# Side-chain replacements in a nanobody against a Salmonella phage tail protein

The target was a phage tail protein from Salmonella enterica, or possibly one domain of it.

Target sequence: MSSLKKALLSATPEAVPCHLLGIDAFIRRMSAMELIQYDEGISAAREKDDARATVMLSAGLILSAMVTDKGVPYAREDLPTEEEIAGKFDHGAIIDAVSKIQRCSYGTLEEAEKN

The binding site was mostly helical. One stretch of the target supplied Arg46, Glu47, Ala51 and the loop residue Asp49, while another supplied His91, Ile95, Val98, Ser99, Gln102, Arg103 and Tyr106.

Starting nanobody sequence: QVQLVESGGGLVQAGGSLRLSCAASGRTSITGTMGWFRQAQGKEREFVATINFLGDSTYYTNSVKGRFTISRDDATNTVYLQMNSLKPEDTAIYYCAASPLNLPGGKMLEFEVQYWGQGTQVTVSS

The two are predicted to dock like this:
């Protein structure tokens, strides 16, 4: 891999501190393709009024966004499943978490909202 | 908290127009998505339109496409619903709704609504 190609593709994402799902954690900015894929899936689920699918896709986005304080992804076995997230947390908590990931990924977290 | 206050409802003859306004106030500006639902007497509340504040994308239920236009004014934190070519079946209480989610090109589901307005009556006479 060329040194520019390696530098571009090997960079660890910034870990952003975030309180979500009742814990203090770290999230990362999602890639453009990750956001497109989520947006397409969630829009299709909403069109069908499929609340189960919207919750499961949202849980998936939350889990994929979580990183260590060094920006390192967790191994799959170290995370709960989407079913476990959907079974433990209410809609409000899941919606709140997704909104924070969306704001982080679009480069905006309202500092005043945290006061 | 955020408060949503609708205005602009009233009585209009079929074929006429109305413009609904929804002003958002409170300690935090609305981010994410705002939209409109409506509830006719004896029916379930139904989705009408959304506007996503990131990119200003809009989405409409099929029965209002081409007749209704949702828009916003960032300076006043206000969302509008321009309703043209009104029909008696558009008669309903219209509710402003806000979600913290960015809803690109999609309808808003009721469980995703964080804040509701009190509603404004629109009556379209034949």
């Amino acid at each position: 891999m060329s040194s520019l190609k390696k530098a571009l593709l090997s960079a660890t994402p910034e870990a952003v501190p975030c309180h979500l799902l009742g814990i203090d954690a770290f999230i990362r900015r999602m890639s453009a393709m990750e956001l497109i894929q989520y947006d397409e899936g969630i829009s299709a689920a909403r069109e069908k009024d499929d609340a189960r699918a919207t919750v499961m896709l949202s849980a998936g986005l939350i889990l994929s966004a979580m990183v260590t304080d060094k920006g390192v992804p967790y191994a799959r076995e170290d995370l709960p499943t989407e079913e476990e997230i959907a079974g433990k947390f209410d809609h409000g908590a899941i919606i709140d978490a997704v909104s924070k990931i969306q704001r982080c990924s679009y480069g905006t977290l309202e500092e005043a909202e945290k006061n | 908290q955020v408060q949503l206050v609708e205005s602009g409802g009233g009585l209009v003859q079929a074929g006429g127009s109305l413009r609904l306004s929804c002003a958002a106030s409170g300690r935090t500006s609305i981010t994410g998505t705002m939209g409109w639902f409506r509830q006719a007497q004896g029916k379930e509340r139904e989705f009408v339109a959304t506007i996503n504040f990131l990119g200003d994308s809009t989405y409409y239920t099929n029965s209002v496409k081409g007749r209704f236009t949702i828009s916003r004014d960032d300076a006043t934190n206000t969302v509008y619903l321009q309703m043209n070519s009104l029909k008696p079946e558009d008669t309903a209480i219209y509710y402003c709704a806000a979600s913290p989610l960015n809803l690109p090109g999609g309808k808003m589901l009721e469980f995703e609504v964080q804040y509701w307005g009190q509603g404004t009556q629109v009556t379209v006479s034949s």

The binder engaged this surface mainly through CDR3, the third of its complementarity-determining loops. Residues are numbered sequentially along each chain, not by an antibody scheme. Each variant was made from the running best, initially the starting design. All structures and binding effects described here are model predictions, not experimental findings.

## Proline 100 to histidine and asparagine 102 to serine

In the binder's CDR3, Pro100 rested on target Ile95 and Ser99, and Asn102 shared a backbone hydrogen bond with target Gln102. The variant's predicted affinity was lower than that of the running best.

Ser102 kept the bond, but His100 only grazed the target. Binder Leu101 and Glu112 lost some packing, although contacts with target His91 and Ile95 formed elsewhere. The rigid proline ring may have helped seat the loop, but neither replacement was tested alone.

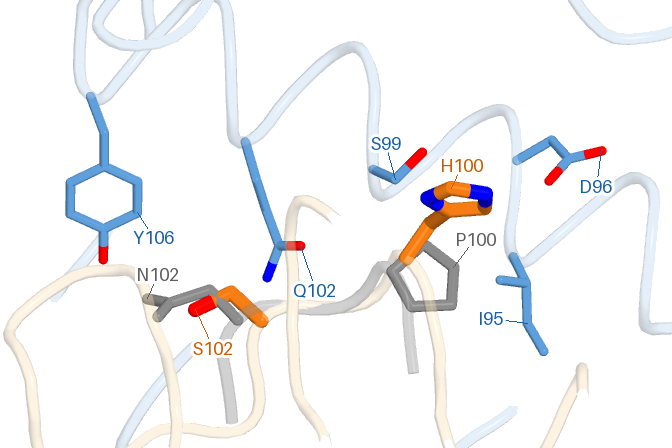
Proline 100 to histidine and asparagine 102 to serine, with old side chains gray, new ones orange, and target residues, including Ile95, Ser99 and Gln102, blue. The close-ups each come from a single predicted structure, whose polar contacts are dashed; the description keeps to bonds found in a majority of the models.

## Serine 29 to leucine and phenylalanine 111 to proline

Binder Ser29, in CDR1, brushed target Glu113, while Phe111, in CDR3, lay against target Ala51, His91 and Ile95. Against the running best, this variant had far lower computed affinity.

No reliable pose emerged. Proline restricts the backbone and lacks an amide hydrogen, so it may have distorted CDR3.

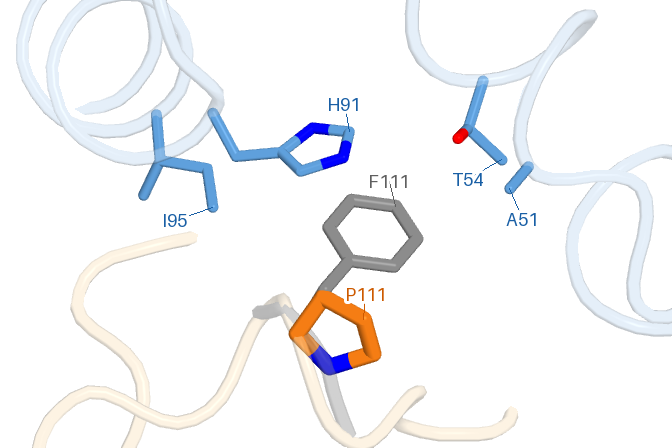
Phenylalanine 111 to proline, laid onto the earlier pose beside target Ala51, His91 and Ile95.

## Proline 100 to arginine, leucine 109 to tyrosine and phenylalanine 111 to serine

Binder Pro100 and Phe111 both touched target Ile95, and Leu109 leaned on target Arg46. The predicted consequence of replacing them was greatly weakened binding.

The variant could not be placed with confidence. Making three nonpolar contact residues more polar at once plausibly removed too much packing.

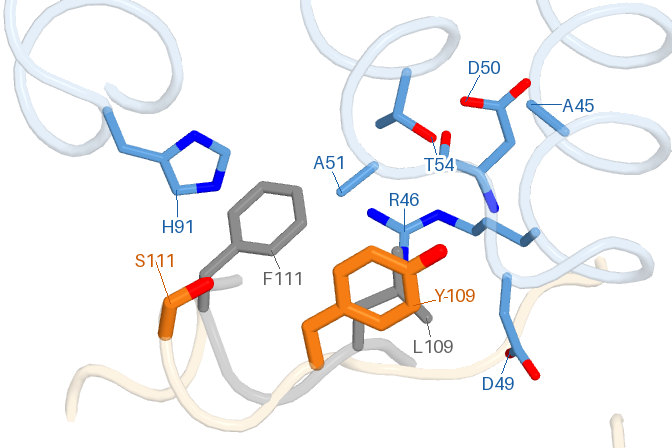
Leucine 109 to tyrosine and phenylalanine 111 to serine, near target Arg46, Ala51 and His91.

## Asparagine 102 to glutamine, phenylalanine 111 to threonine and glutamine 114 to alanine

Binder Asn102 had its backbone bond to target Gln102, Phe111 covered target Ala51, His91 and Ile95, and Gln114 had no stable partner. Modelled affinity was higher, and this variant became the running best.

The binder's Gln102 kept the bond and added packing against the target's Gln102, perhaps through its greater reach. Thr111 retained target His91, and Ala114 skimmed target Ile95. Binder Ser29 and Ile30 gained backbone hydrogen bonds to target Arg103, and Leu109 reached target Ala51, though Glu112 left target Ile95. The gain could not be assigned to one replacement.

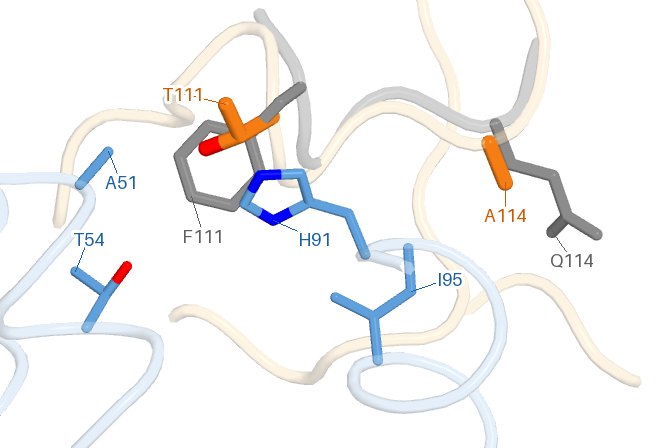
Phenylalanine 111 to threonine and glutamine 114 to alanine, near target Ala51, His91 and Ile95.

## Serine 29 to phenylalanine and serine 99 to phenylalanine

Binder Ser29 now had a backbone bond to target Arg103, whereas binder Ser99 made no lasting target contact. This variant fell far below the running best in predicted affinity.

It had no dependable pose. Two large rings in place of small side chains may have crowded the loops.

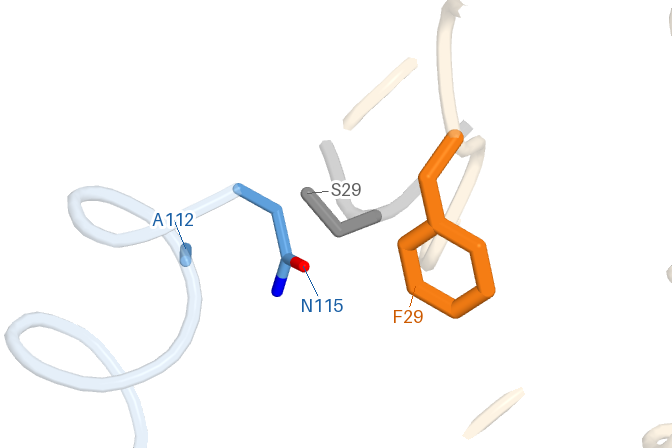
Serine 29 to phenylalanine, laid onto the earlier pose beside target Ala112 and Asn115.

## Isoleucine 30 to phenylalanine, glycine 32 to serine and lysine 107 to arginine

Binder Ile30 had a backbone bond to target Arg103, which Gly32 lightly touched. Lys107 lay along target Arg46 and formed a salt bridge with target Asp49. The replacements were predicted to weaken binding greatly.

No trustworthy complex was found to explain this. Arginine preserved the positive charge, so altered shape was a likelier cause than altered charge.

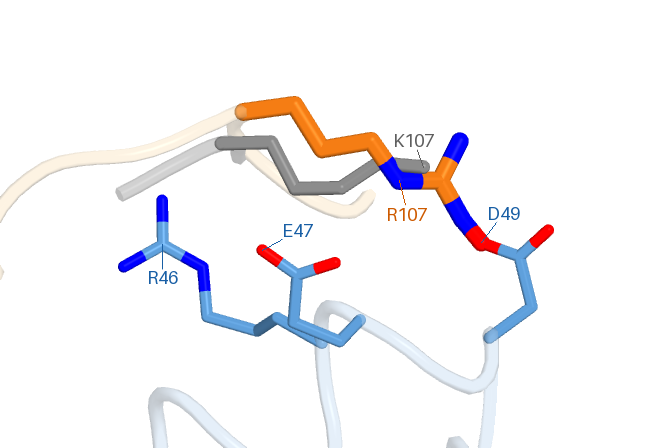
Lysine 107 to arginine, near target Arg46, Glu47 and Asp49.

## Leucine 101 to threonine, lysine 107 to aspartate and threonine 111 to asparagine

Binder Leu101 sat against target Ile95, Val98 and Ser99, Lys107 paired with target Asp49, and Thr111 touched target His91. Expected affinity, compared with that of the running best, was much lower.

The pose was uncertain. Asp107 could have repelled target Asp49, while Thr101 offered less nonpolar surface than leucine.

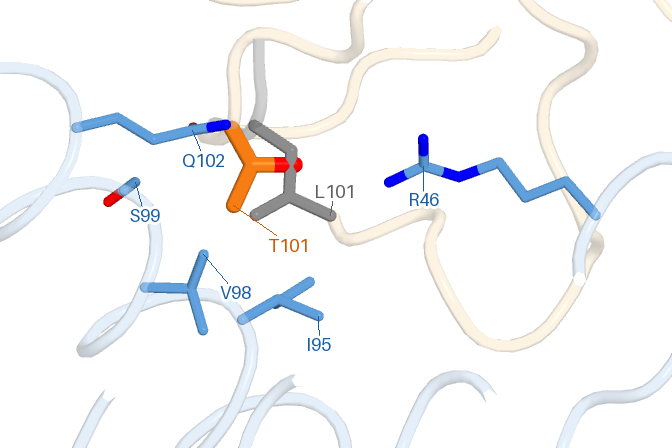
Leucine 101 to threonine, laid onto the earlier pose beside target Ile95, Val98 and Ser99.

## Isoleucine 30 to leucine and tyrosine 59 to asparagine

Binder Ile30 had its backbone bond to target Arg103, and Tyr59, in CDR2, hydrogen-bonded to target Glu47. The variant had far lower computed affinity than the running best.

Neither new residue held a contact, and binder Leu54 came away from target Tyr106. These losses together may have left CDR3 with too little support from the other loops.

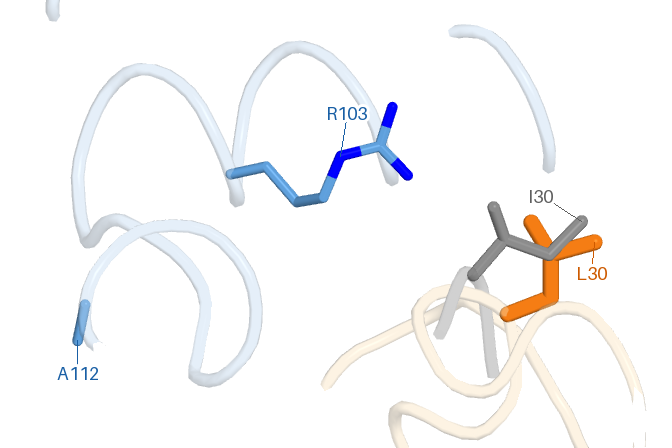
Isoleucine 30 to leucine, near target Arg103 and Ala112.

## Leucine 103 to isoleucine and proline 104 to valine

Binder Leu103 rested against target Arg46. Pro104, which had initially touched target Asp39 and Ser43, no longer had a steady partner. The predicted consequence was strengthened binding, and both replacements were carried forward.

Ile103 stayed on target Arg46, Val104 grazed target Ser43, and binder Ser29 lost its bond to target Arg103. These contacts did not explain the gain; the two beta-branched residues may have favored a suitable loop shape.

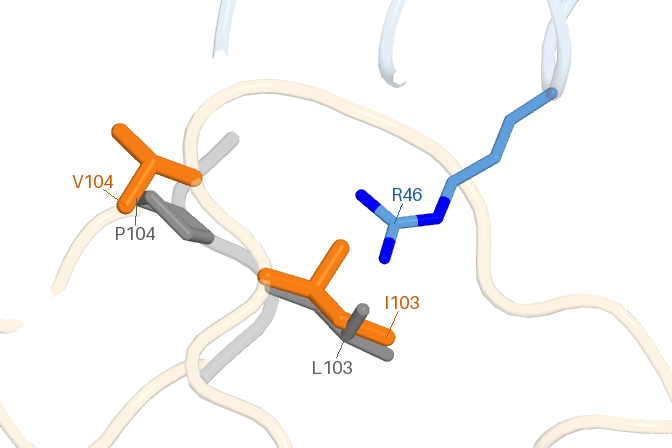
Leucine 103 to isoleucine and proline 104 to valine, near target Arg46.

## Serine 29 to aspartate, phenylalanine 53 to leucine and leucine 54 to isoleucine

Binder Ser29 now only brushed target Arg103 and Glu113. In CDR2, Phe53 had no stable contact and Leu54 lay on target Tyr106. Modelled affinity was higher, making this variant the running best.

Asp29 restored the backbone bond to target Arg103, while neither Leu53 nor Ile54 held the target. A negative charge near that arginine may have helped, although no salt bridge appeared and the replacement was not isolated.

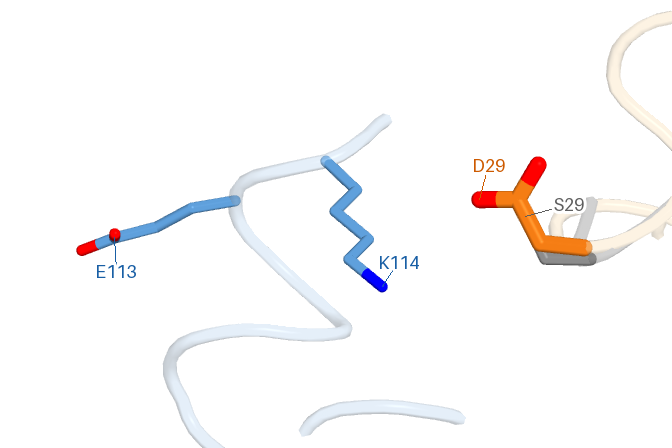
Serine 29 to aspartate, near target Glu113 and Lys114.

## Threonine 31 to isoleucine, leucine 101 to arginine and glutamine 102 to glycine

Binder Thr31 skimmed target Arg103, Leu101 covered target Ile95 and Val98, and Gln102 met the target's Gln102. Against the running best, the variant had far lower predicted affinity.

No convincing pose resulted. Arginine probably suited the nonpolar patch poorly, and glycine may have loosened the loop.

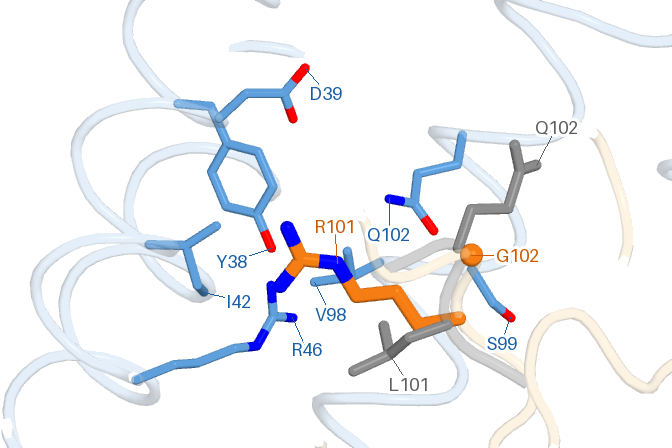
Leucine 101 to arginine and glutamine 102 to glycine, laid onto the earlier pose beside target Arg46, Val98 and Gln102.

## Isoleucine 30 to methionine and alanine 114 to isoleucine

Binder Ile30 had its backbone bond to target Arg103, and Ala114 just reached target Ile95. Binding was predicted to be roughly preserved, and the running best stayed unchanged.

Met30 kept the bond, as a backbone interaction can with different side chains. Ile114 packed against target Ile95 without evident net benefit.

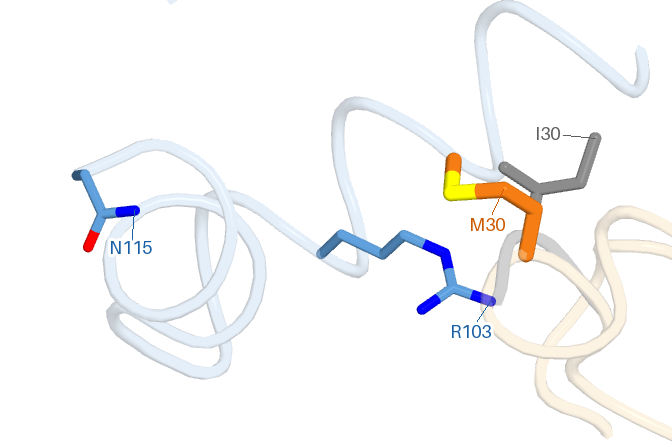
Isoleucine 30 to methionine, near target Arg103 and Asn115.

## Glutamine 102 to phenylalanine, isoleucine 103 to leucine and leucine 109 to tyrosine

Binder Gln102 engaged target Gln102, Ile103 touched target Arg46, and Leu109 spanned target Arg46, Asp49 and Ala51. The variant's expected affinity was much lower than that of the running best.

Phe102 added packing against target Arg103 and Tyr106, and Tyr109 hydrogen-bonded to target Asp49 and the Arg46 backbone. However, Leu103 only grazed that arginine, and binder Lys107 and Glu112 stopped packing against it. The disturbance there may have outweighed the additions.

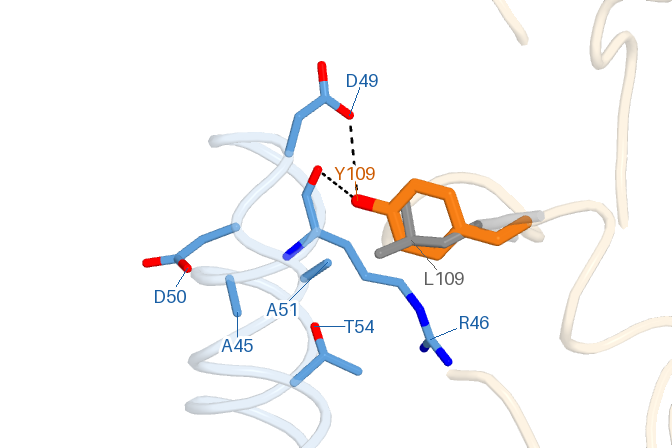
Leucine 109 to tyrosine, near target Arg46, Asp49 and Ala51.

## Isoleucine 30 to aspartate, tyrosine 59 to histidine and leucine 101 to methionine

Binder Ile30 and Tyr59 hydrogen-bonded to target Arg103 and Glu47, respectively, and Leu101 lay on target Ile95 and Val98. The variant was similar to the running best in computed affinity and was not carried forward.

Met101, flexible and nonpolar, kept leucine's contacts. Asp30 had no steady partner and His59 only brushed target Glu47, suggesting that neither hydrogen bond was indispensable.

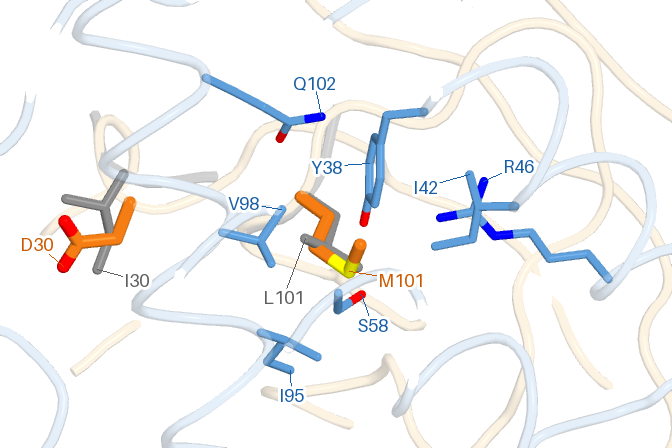
Leucine 101 to methionine and isoleucine 30 to aspartate, with target Arg46, Ile95 and Val98.

## Tyrosine 59 to phenylalanine, proline 100 to glutamine and leucine 101 to phenylalanine

Binder Tyr59 bonded to target Glu47, while Pro100 and Leu101 together covered target Ile95, Val98 and Ser99. The predicted consequence was greatly weakened binding.

The binder adopted a different pose, with Phe59 on target Glu77, Gln100 on target Met33 and Gln37, and Phe101 on target Glu34, Gln37 and Tyr38. The altered CDR3 may no longer have fitted its original patch.

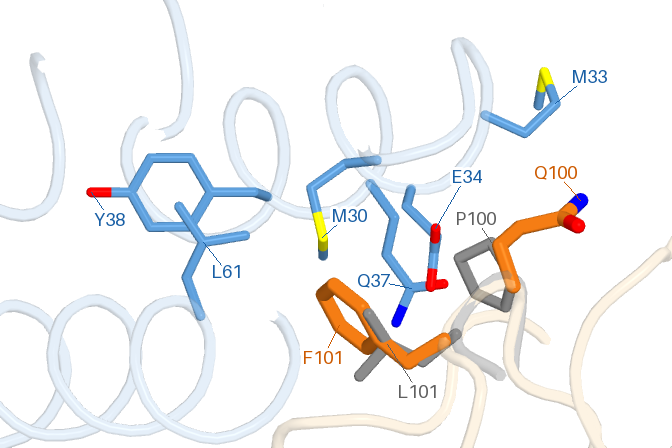
Leucine 101 to phenylalanine and proline 100 to glutamine, with the old binder laid onto the new pose beside target Met33, Glu34, Gln37 and Tyr38.

## Glutamine 102 to tyrosine, glutamate 112 to phenylalanine and alanine 114 to glycine

Binder Gln102 met target Gln102, Glu112 formed a salt bridge with target Arg46, and Ala114 skimmed target Ile95. Modelled affinity was far lower than that of the running best.

Tyr102 reached target Arg103 and Tyr106, Phe112 packed against target Arg46, His91 and Ile95, and Gly114 made no stable contact. The salt bridge was gone, and binder Leu109 left target Asp49 and Ala51. Extra aromatic packing apparently could not offset these losses.

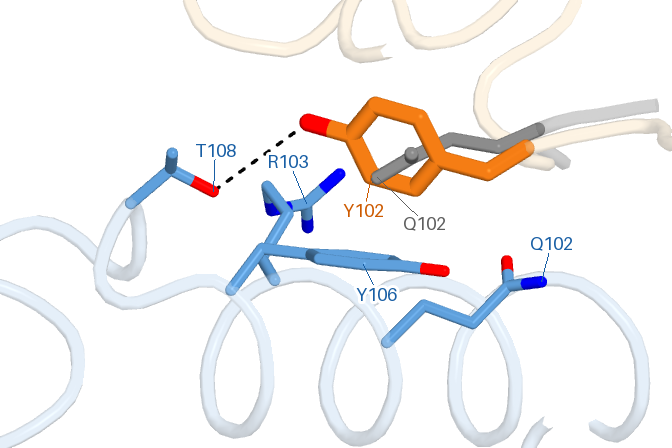
Glutamine 102 to tyrosine, near target Gln102, Arg103 and Tyr106.

## Proline 100 to leucine and alanine 114 to leucine

Binder Pro100 rested on target Ile95 and Ser99, and Ala114 lightly touched the same isoleucine. Predicted affinity was about equal to that of the running best, which was retained.

Leu100 shifted to target Asp96, Leu114 packed against target Ile95, and binder Thr111 gained target Ala51. The new packing may have balanced what proline had supplied.

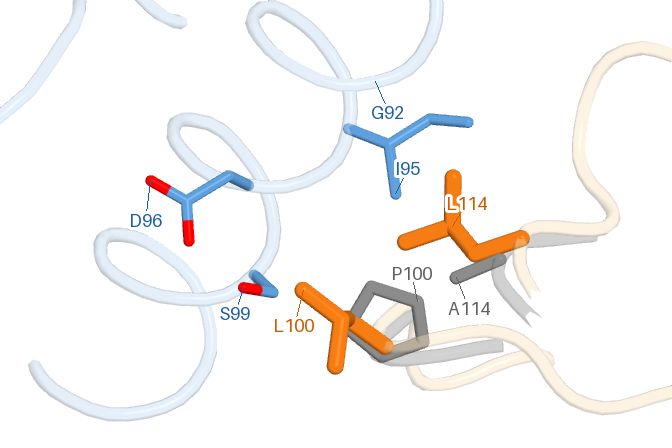
Proline 100 to leucine and alanine 114 to leucine, near target Ile95, Asp96 and Ser99.

## The overall best design

The best design was the variant that introduced Asp29, Leu53 and Ile54, having inherited Gln102, Ile103, Val104, Thr111 and Ala114. It was predicted to bind far better than the starting design, and its interface was modelled with confidence.

Final sequence: QVQLVESGGGLVQAGGSLRLSCAASGRTDITGTMGWFRQAQGKEREFVATINLIGDSTYYTNSVKGRFTISRDDATNTVYLQMNSLKPEDTAIYYCAASPLQIVGGKMLETEVAYWGQGTQVTVSS

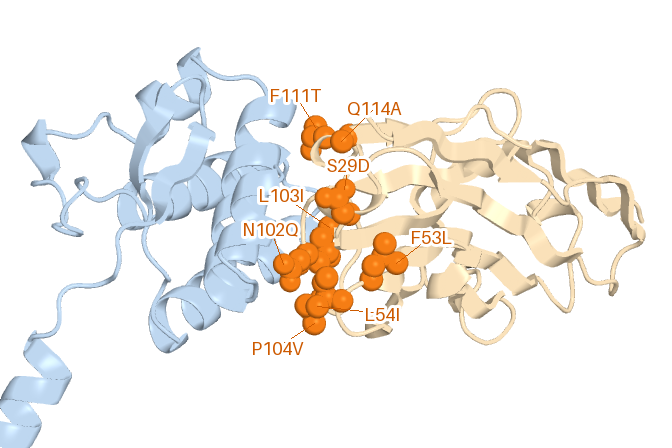
The whole final complex, with the target pale blue, the binder pale orange, and side chains that differ from the start as orange spheres.

## What this target wants from a binder

Because replacements always came in groups, preferences at single positions remain inferences. Around target Arg46 and Asp49, the predictions favored complementary charges, binder Glu112 and Lys107, supported by aliphatic packing from Ile103 and Leu109. Along the target helix from His91 to Gln102, they favored proline or leucine at binder position 100, leucine or methionine at 101, glutamine at 102 and threonine at 111. Position 114 accepted alanine or larger aliphatic residues. Backbone bonds from binder Asp29 and Ile30 to target Arg103, and the bond from Tyr59 to target Glu47, completed the interface, although positions 30 and 59 tolerated some changes.

The predictions disfavored variants with aromatic rings at binder positions 101, 102 or 109, polar residues at 100 or 101, bulky nonpolar residues at 29, or replacements of either salt-bridging residue. Overall, they favored keeping the charge pairs and compact packing of CDR3 over adding contacts with larger side chains.